Student: The target is a RelE/ParE family toxin of a type II toxin-antitoxin system, from Acidobacteriota, and the binder is a nanobody.

Target sequence: MRVVFSSAAERDVKRALDFYLDEAGAEVADDFIDCLEAKLDRIKTNPEIYRVVAKDLRRAELDRYPYSIVYRIVNKSLIRVTTVRHHKQHPDFGLRR

Starting nanobody: QVQLVESGGGSVQAGGSLRLSCAASGNTGRLYAMGWFRQGPGKEREGVASIITKDGTTYYTDSVKGRFTISQDNAKNTIYLQMNSLKPEDTAMYFCAGSLFEPVDSVDSISYSYWGRGTQVTVSS

Backbone model:
């Protein structure tokens, strides 16, 4: 199973990595990437483990960081990550009731 | 964390050759691709060449095809850039970069998460 990132998702990861490097240092930045890779491995092992949240998009939340991997299953051998999104606490949750 | 350290830069006359090296250390197993980027005086940073570490697939920007060769030594976690037939317009700071994931565009800097500090290459007439 291959995983490819869209350009937007690559920008998302780079921004998050730079943020943690600047604000918390290399050990936290490594742990962020470890969490990201662990969740990607979970998705690669069982692509349907996380339910569809919009159309054909699925969302997997990282364990220790307020980020989610948004992805789609392109075919039996390919997953595309479209976004790596920082969670928001405000109106999106309230407006979705 | 991955660290990238470039070496081999310097001054050379037009028509000459240089070989750049980039050594990766740390969590190097997480690197999908490595590549060379350059930024000349008053220019935007541009991709030069890249290599997929797993299978050795290479990519080159048009301006260096036939003159530059990227290669790797996986046992040493090192990539090289052999630069032949150097021209004054090749003068730039050359940066090594590494990606975590398959690059959307192998020569677009947005696809690369790790960067070295660069090594200067100066080609005089």
């Amino acid at each position: 199973m291959r995983v490819v990132f869209s350009s937007a998702a690559e920008r998302d990861v780079k921004r998050a990595l730079d943020f943690y490097l600047d604000e918390a240092g290399a050990e936290v930045a490594d742990d962020f990437i470890d969490c990201l890779e662990a969740k990607l491995d979970r998705i690669k092992t069982n692509p349907e483990i996380y339910r569809v949240v919009a159309k054909d998009l699925r969302r997997a939340e990282l364990d220790r960081y307020p980020y989610s991997i948004v992805y789609r299953i392109v075919n039996k051998s390919l997953i595309r990550v479209t976004t790596v999104r920082h969670h928001k606490q405000h109106p999106d949750f309230g407006l979705r009731r | 964390q991955v660290q990238l350290v470039e070496s081999g830069g310097g001054s050379v006359q037009a028509g000459g050759s240089l070989r750049l090296s980039c050594a990766a250390s740390g969590n190097t197993g997480r690197l999908y691709a490595m590549g060379w980027f350059r930024q000349g005086p008053g220019k935007e940073r541009e991709g030069v060449a890249s290599i997929i570490t797993k299978d050795g697939t290479t990519y080159y920007t048009d301006s260096v095809k036939g003159r530059f060769t990227i290669s790797q030594d996986n046992a040493k976690n090192t990539i090289y850039l052999q630069m032949n037939s150097l021209k004054p317009e090749d003068t730039a700071m050359y940066f090594c970069a590494g990606s975590l994931f398959e690059p959307v565009d192998s020569v677009d800097s947005i696809s690369y998460s790790y960067w070295g500090r660069g090594t200067q290459v100066t080609v005089s007439s």

How does the starting design sit?

Tutor: All structures and binding effects here are model predictions, untested by experiment. Numbering runs sequentially along each chain, without an antibody scheme. In CDR3, Phe101 lies against the toxin's strand residue Phe5 and helical residues Val13, Leu36 and Leu40. Nearby, Glu102 pairs with target Arg2, while Val104 and Ser111 hydrogen-bond to target Glu10. From CDR1, Arg30 forms salt bridges with target Asp34 and Glu37.

Student: What does the first round, F101S/I110L in CDR3, do?

Tutor: The calculation disfavors it. Phe101 filled a hydrophobic patch and Ile110 leaned on target Arg11; the variant has no reliable placement. Small, polar serine probably covers the patch poorly, but either mutation could be responsible.

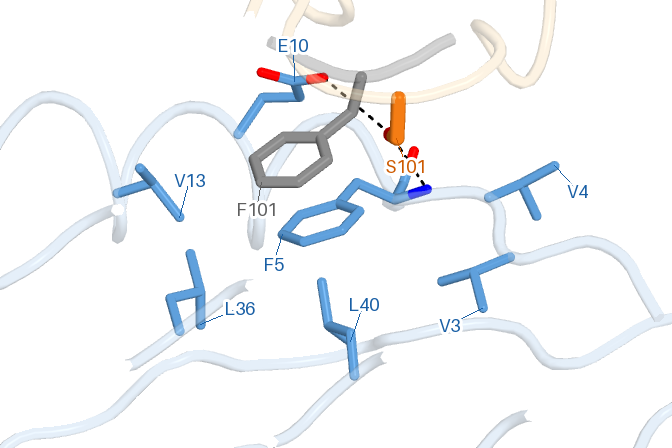
F101S near target Phe5, Val13, Leu36 and Leu40, with the old side chain gray, the new orange and target residues blue. In every panel, a dashed line is a polar contact in that particular model; some don't hold up in repeat predictions, and the text doesn't count them.

Student: And F101L/P103D?

Tutor: It is expected to hurt, and the pose is again uncertain. Leucine is hydrophobic but lacks the ring. Pro103 only grazed target Glu10, where aspartate might bring charge repulsion, so the cause is ambiguous.

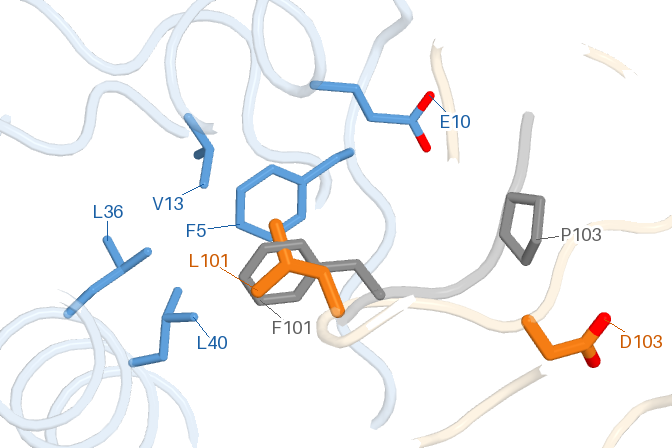
F101L/P103D overlaid on the earlier pose, near target Phe5, Glu10 and Leu36.

Student: What about F101I alone?

Tutor: Predicted affinity is lower, with no dependable pose. This isolates position 101: hydrophobicity alone seems insufficient, and the patch around target Phe5 probably suits a broad, flat ring better than a branched chain.

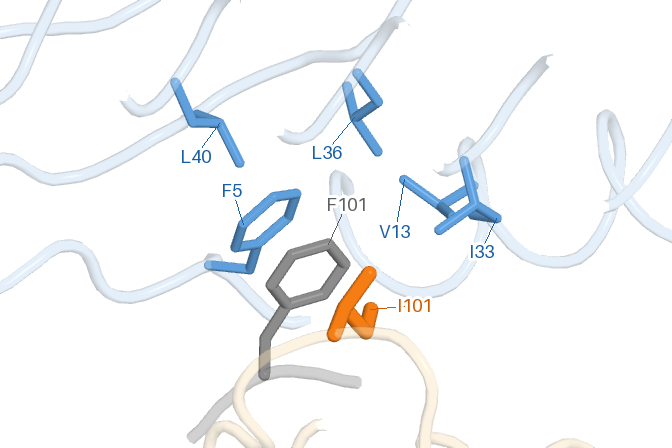
F101I with target Phe5, Val13, Ile33, Leu36 and Leu40.

Student: How does R30Y/S111H fare?

Tutor: It is predicted to destabilize the complex, and the model cannot settle on a pose. Tyrosine cannot make Arg30's salt bridges, and histidine is bulkier than the serine that bonded to target Glu10. Either could matter.

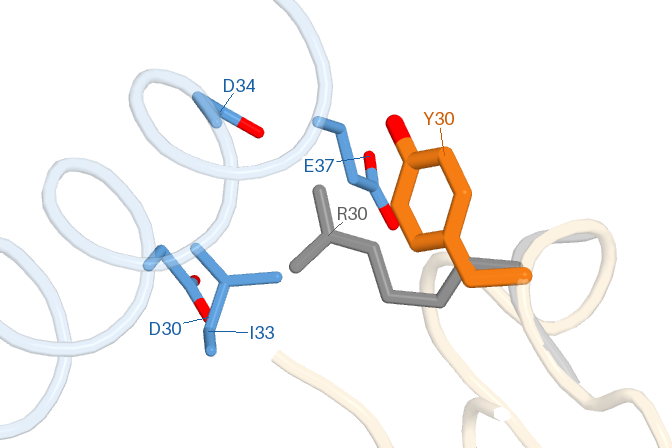
R30Y overlaid on the earlier pose, beside target Asp30, Ile33, Asp34 and Glu37.

Student: Next is V104S, in CDR3.

Tutor: The modelled interface improves. Valine rested on target Ser6 and Glu10. Serine gives up that packing, keeps the backbone hydrogen bond to Glu10 and adds a side-chain bond to it, suggesting this spot prefers a polar group. This becomes the running best.

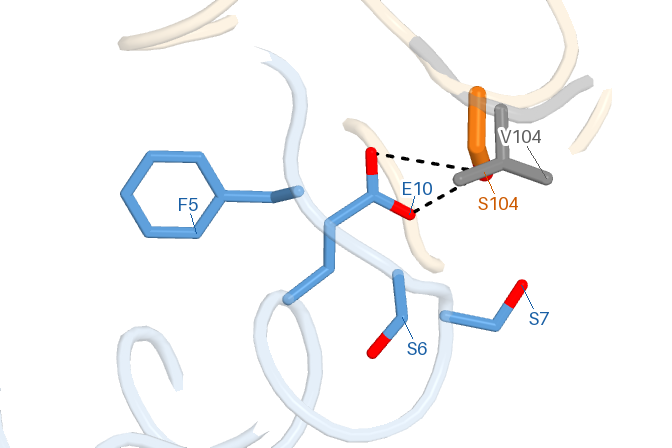
V104S with target Phe5, Ser6, Ser7 and Glu10.

Student: On that background, F101M/Y112R?

Tutor: The calculation strongly disfavors it, and no trustworthy pose emerges. Flexible methionine may be a poor substitute for the ring. However, Tyr112 in CDR3 brushed target Lys14, which could repel an arginine.

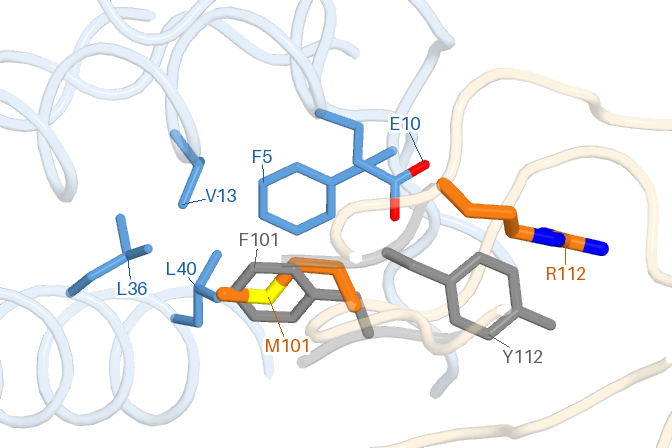
F101M/Y112R near target Phe5, Glu10, Val13, Leu36 and Leu40.

Student: What happens with S104D/S111G?

Tutor: Predicted affinity is much higher, making this the running best. Asp104 leaves target Glu10, forms a salt bridge with target Arg80 and bonds backbone to backbone with target Phe5. Gly111 loses serine's bond to Glu10, while the backbone of the nanobody's Leu100 gains one. Leu100 also leaves target Ile33, and the framework's Gln1 loses its bond to target Asp30. The new charge pair and strand contact plausibly help, though glycine may permit the rearrangement.

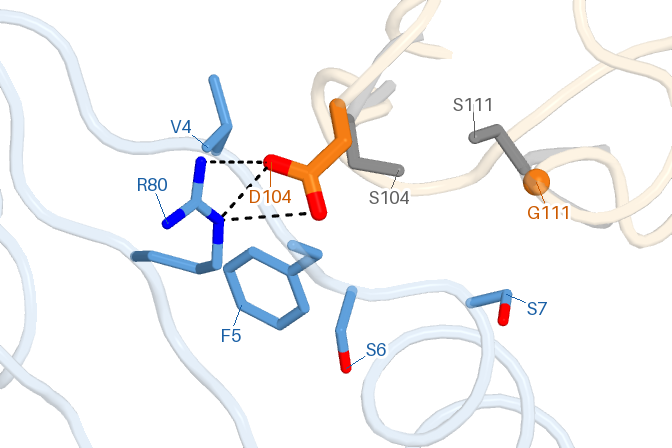
S104D/S111G near target Phe5, Ser7 and Arg80, with the old binder overlaid on the new pose.

Student: Then R30G/E102Q?

Tutor: The modelled interface deteriorates sharply. Gly30 has no lasting contact, whereas arginine engaged target Asp30, Ile33, Asp34 and Glu37. Gln102 retains the packing on target Val4 and backbone bond to target Phe5 that glutamate now makes, but loses the salt bridge to target Arg2. The lost charge pairs probably explain it, in unknown proportions.

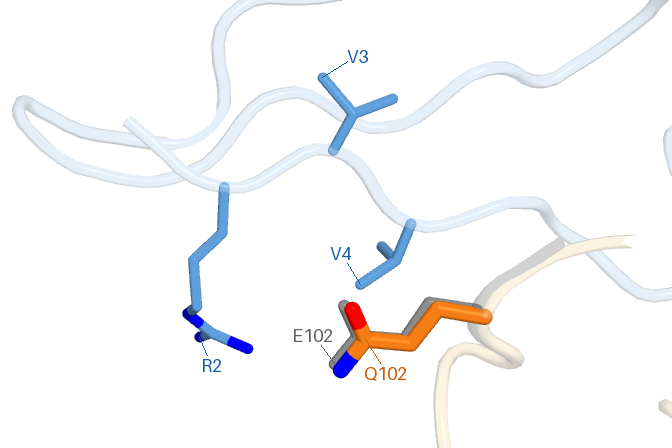
E102Q beside target Arg2, Val3 and Val4.

Student: And E102V by itself?

Tutor: It is expected to hurt badly, leaving the placement uncertain. Valine cannot pair with target Arg2, so glutamate's charge and reach likely help hold CDR3 along that strand.

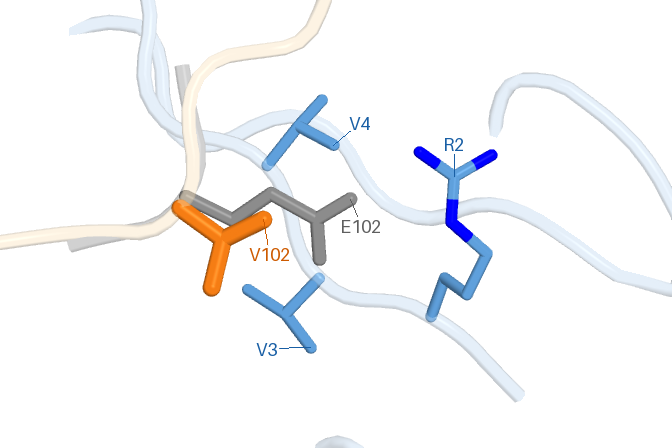
E102V overlaid on the earlier pose, beside target Arg2, Val3 and Val4.

Student: What of R30N/Y114D?

Tutor: It is predicted to destabilize the complex considerably. Asn30 still touches target Ile33 but loses arginine's salt bridges and hydrogen bond. In CDR3, Asp114 keeps tyrosine's contact with target Lys14 and adds a salt bridge, yet sits near the like-charged target Glu10. One new charge pair apparently cannot offset the accompanying costs.

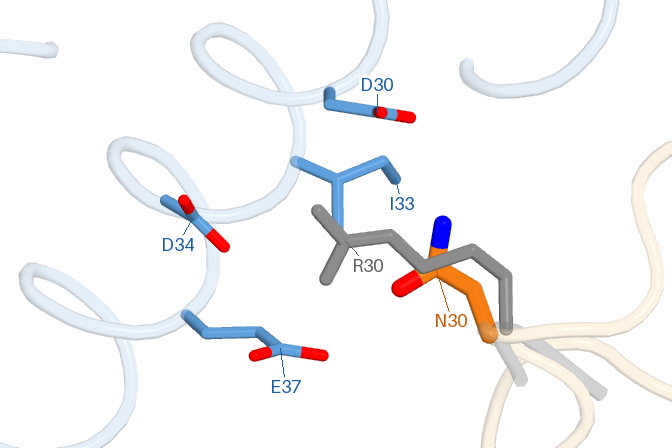
R30N with target Asp30, Ile33, Asp34 and Glu37.

Student: How about S99A/I110R, both in CDR3?

Tutor: The calculation favors it, and it becomes the running best. Ala99, like serine, hardly meets target Glu10. Ile110 had come to rest on target Ser7; arginine only skims Ser7 and Arg11. Elsewhere, the nanobody's Tyr32 gains a hydrogen bond to target Glu37, and Phe101 now touches Glu37 too. The benefit may be indirect, as the mutated residues' own contacts don't explain it.

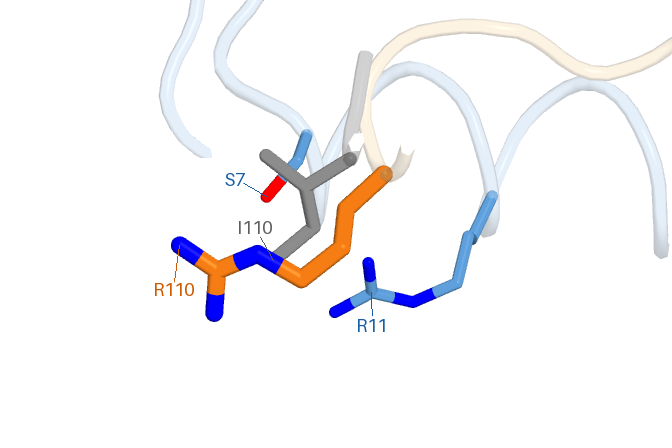
I110R beside target Ser7 and Arg11.

Student: What does E102L/G111L give?

Tutor: Predicted affinity is far lower, without a credible pose. Leu102 cannot form the salt bridge to target Arg2, echoing the valine result. Leu111 may also crowd target Ser7 and Glu10, which glycine just grazed.

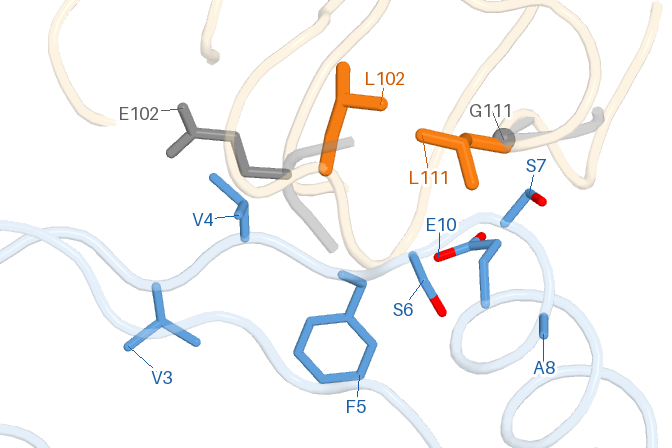
E102L/G111L overlaid on the earlier pose, near target Val4, Phe5, Ser7 and Glu10.

Student: And G29S, in CDR1?

Tutor: The modelled interface is essentially unchanged. Neither residue makes steady contact with the toxin, which probably explains the indifference. The running best keeps glycine.

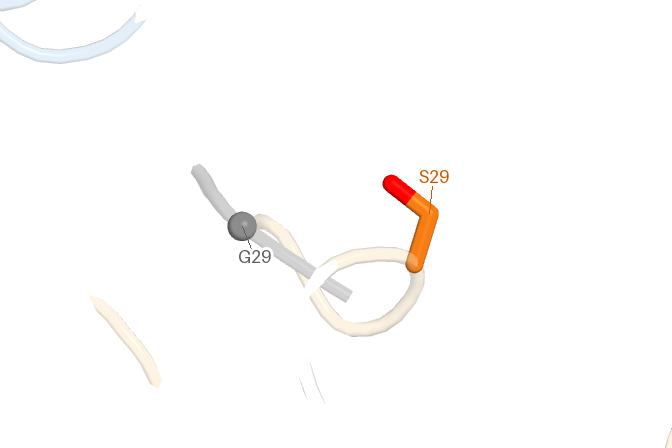
G29S, with the old binder overlaid on the new pose and no target residue close enough to draw.

Student: Also in CDR1, Y32K?

Tutor: It is predicted to stabilize the complex. Tyrosine's hydrogen bond to target Glu37 becomes a salt bridge from lysine. A positive charge likely suits this acidic stretch of helix, and the mutation joins the running best.

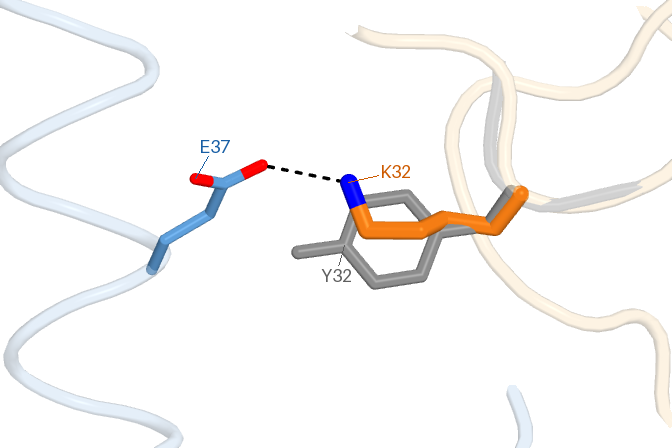
Y32K beside target Glu37.

Student: What comes of A99R/F101D?

Tutor: It is strongly disfavored by the calculation, and the pose becomes unreliable. Aspartate would put a charge on the hydrophobic patch, near target Glu10 and Glu37, which is probably costly. Arg99 also adds bulk where alanine scarcely reached Glu10, so the effects cannot be separated.

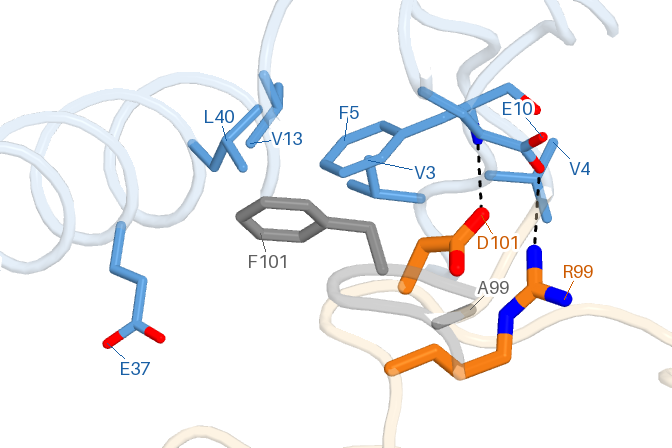
A99R/F101D near target Phe5, Glu10, Val13, Glu37 and Leu40.

Student: And S113Y, in CDR3?

Tutor: It is expected to hurt. Serine hydrogen-bonded to target Glu10 and packed against it and Lys14. Tyrosine keeps Lys14 and reaches target Leu17 and Asp18, but leaves Glu10. The nanobody's Leu100 also loses its contacts with Glu10, Lys14 and Leu17, suggesting that the ring displaces a useful neighbor.

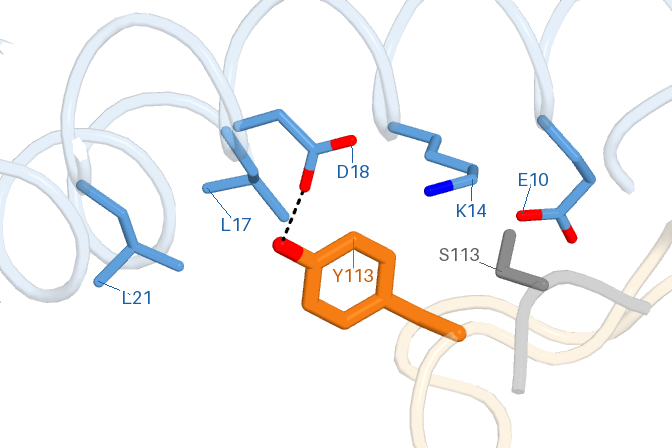
S113Y with target Glu10, Lys14, Leu17, Asp18 and Leu21.

Student: Which design is best overall?

Tutor: The one carrying Y32K/S99A/V104D/I110R/S111G. Its predicted affinity is much higher than the starting design's, and its interface is confidently modelled.

Final nanobody: QVQLVESGGGSVQAGGSLRLSCAASGNTGRLKAMGWFRQGPGKEREGVASIITKDGTTYYTDSVKGRFTISQDNAKNTIYLQMNSLKPEDTAMYFCAGALFEPDDSVDSRGYSYWGRGTQVTVSS

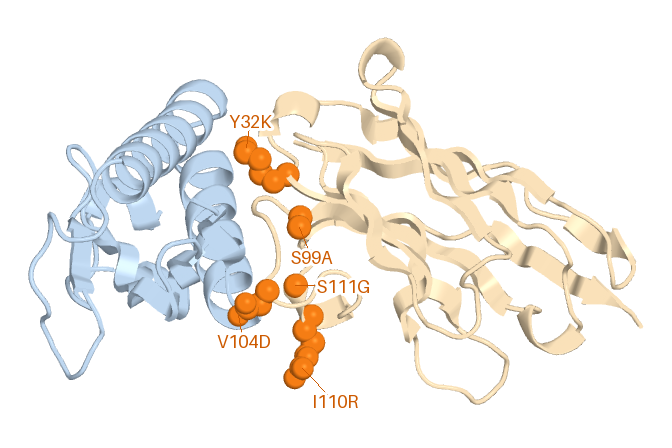
The final complex, with the target pale blue, the binder pale orange and side chains that differ from the start as orange spheres.

Student: So what does this target want from a binder?

Tutor: The predictions favor an aromatic anchor flanked by matched charges. Phenylalanine at binder position 101 covers target Phe5, Val13, Leu36 and Leu40. Acidic side chains at binder positions 102 and 104 meet target Arg2 and Arg80, while their backbones bond to target Phe5. Basic side chains at binder positions 30 and 32 complement target Asp34 and Glu37. Along the helix bearing target Glu10, Lys14 and Leu17, the predictions favor the binder's Leu100 with a small, polar Ser113 nearby.

They argue against replacing the Phe101 ring, removing the Glu102 charge or putting a bulky ring at 113. Keeping Arg30 and Gly111 also looks prudent, though those positions changed only in paired mutations.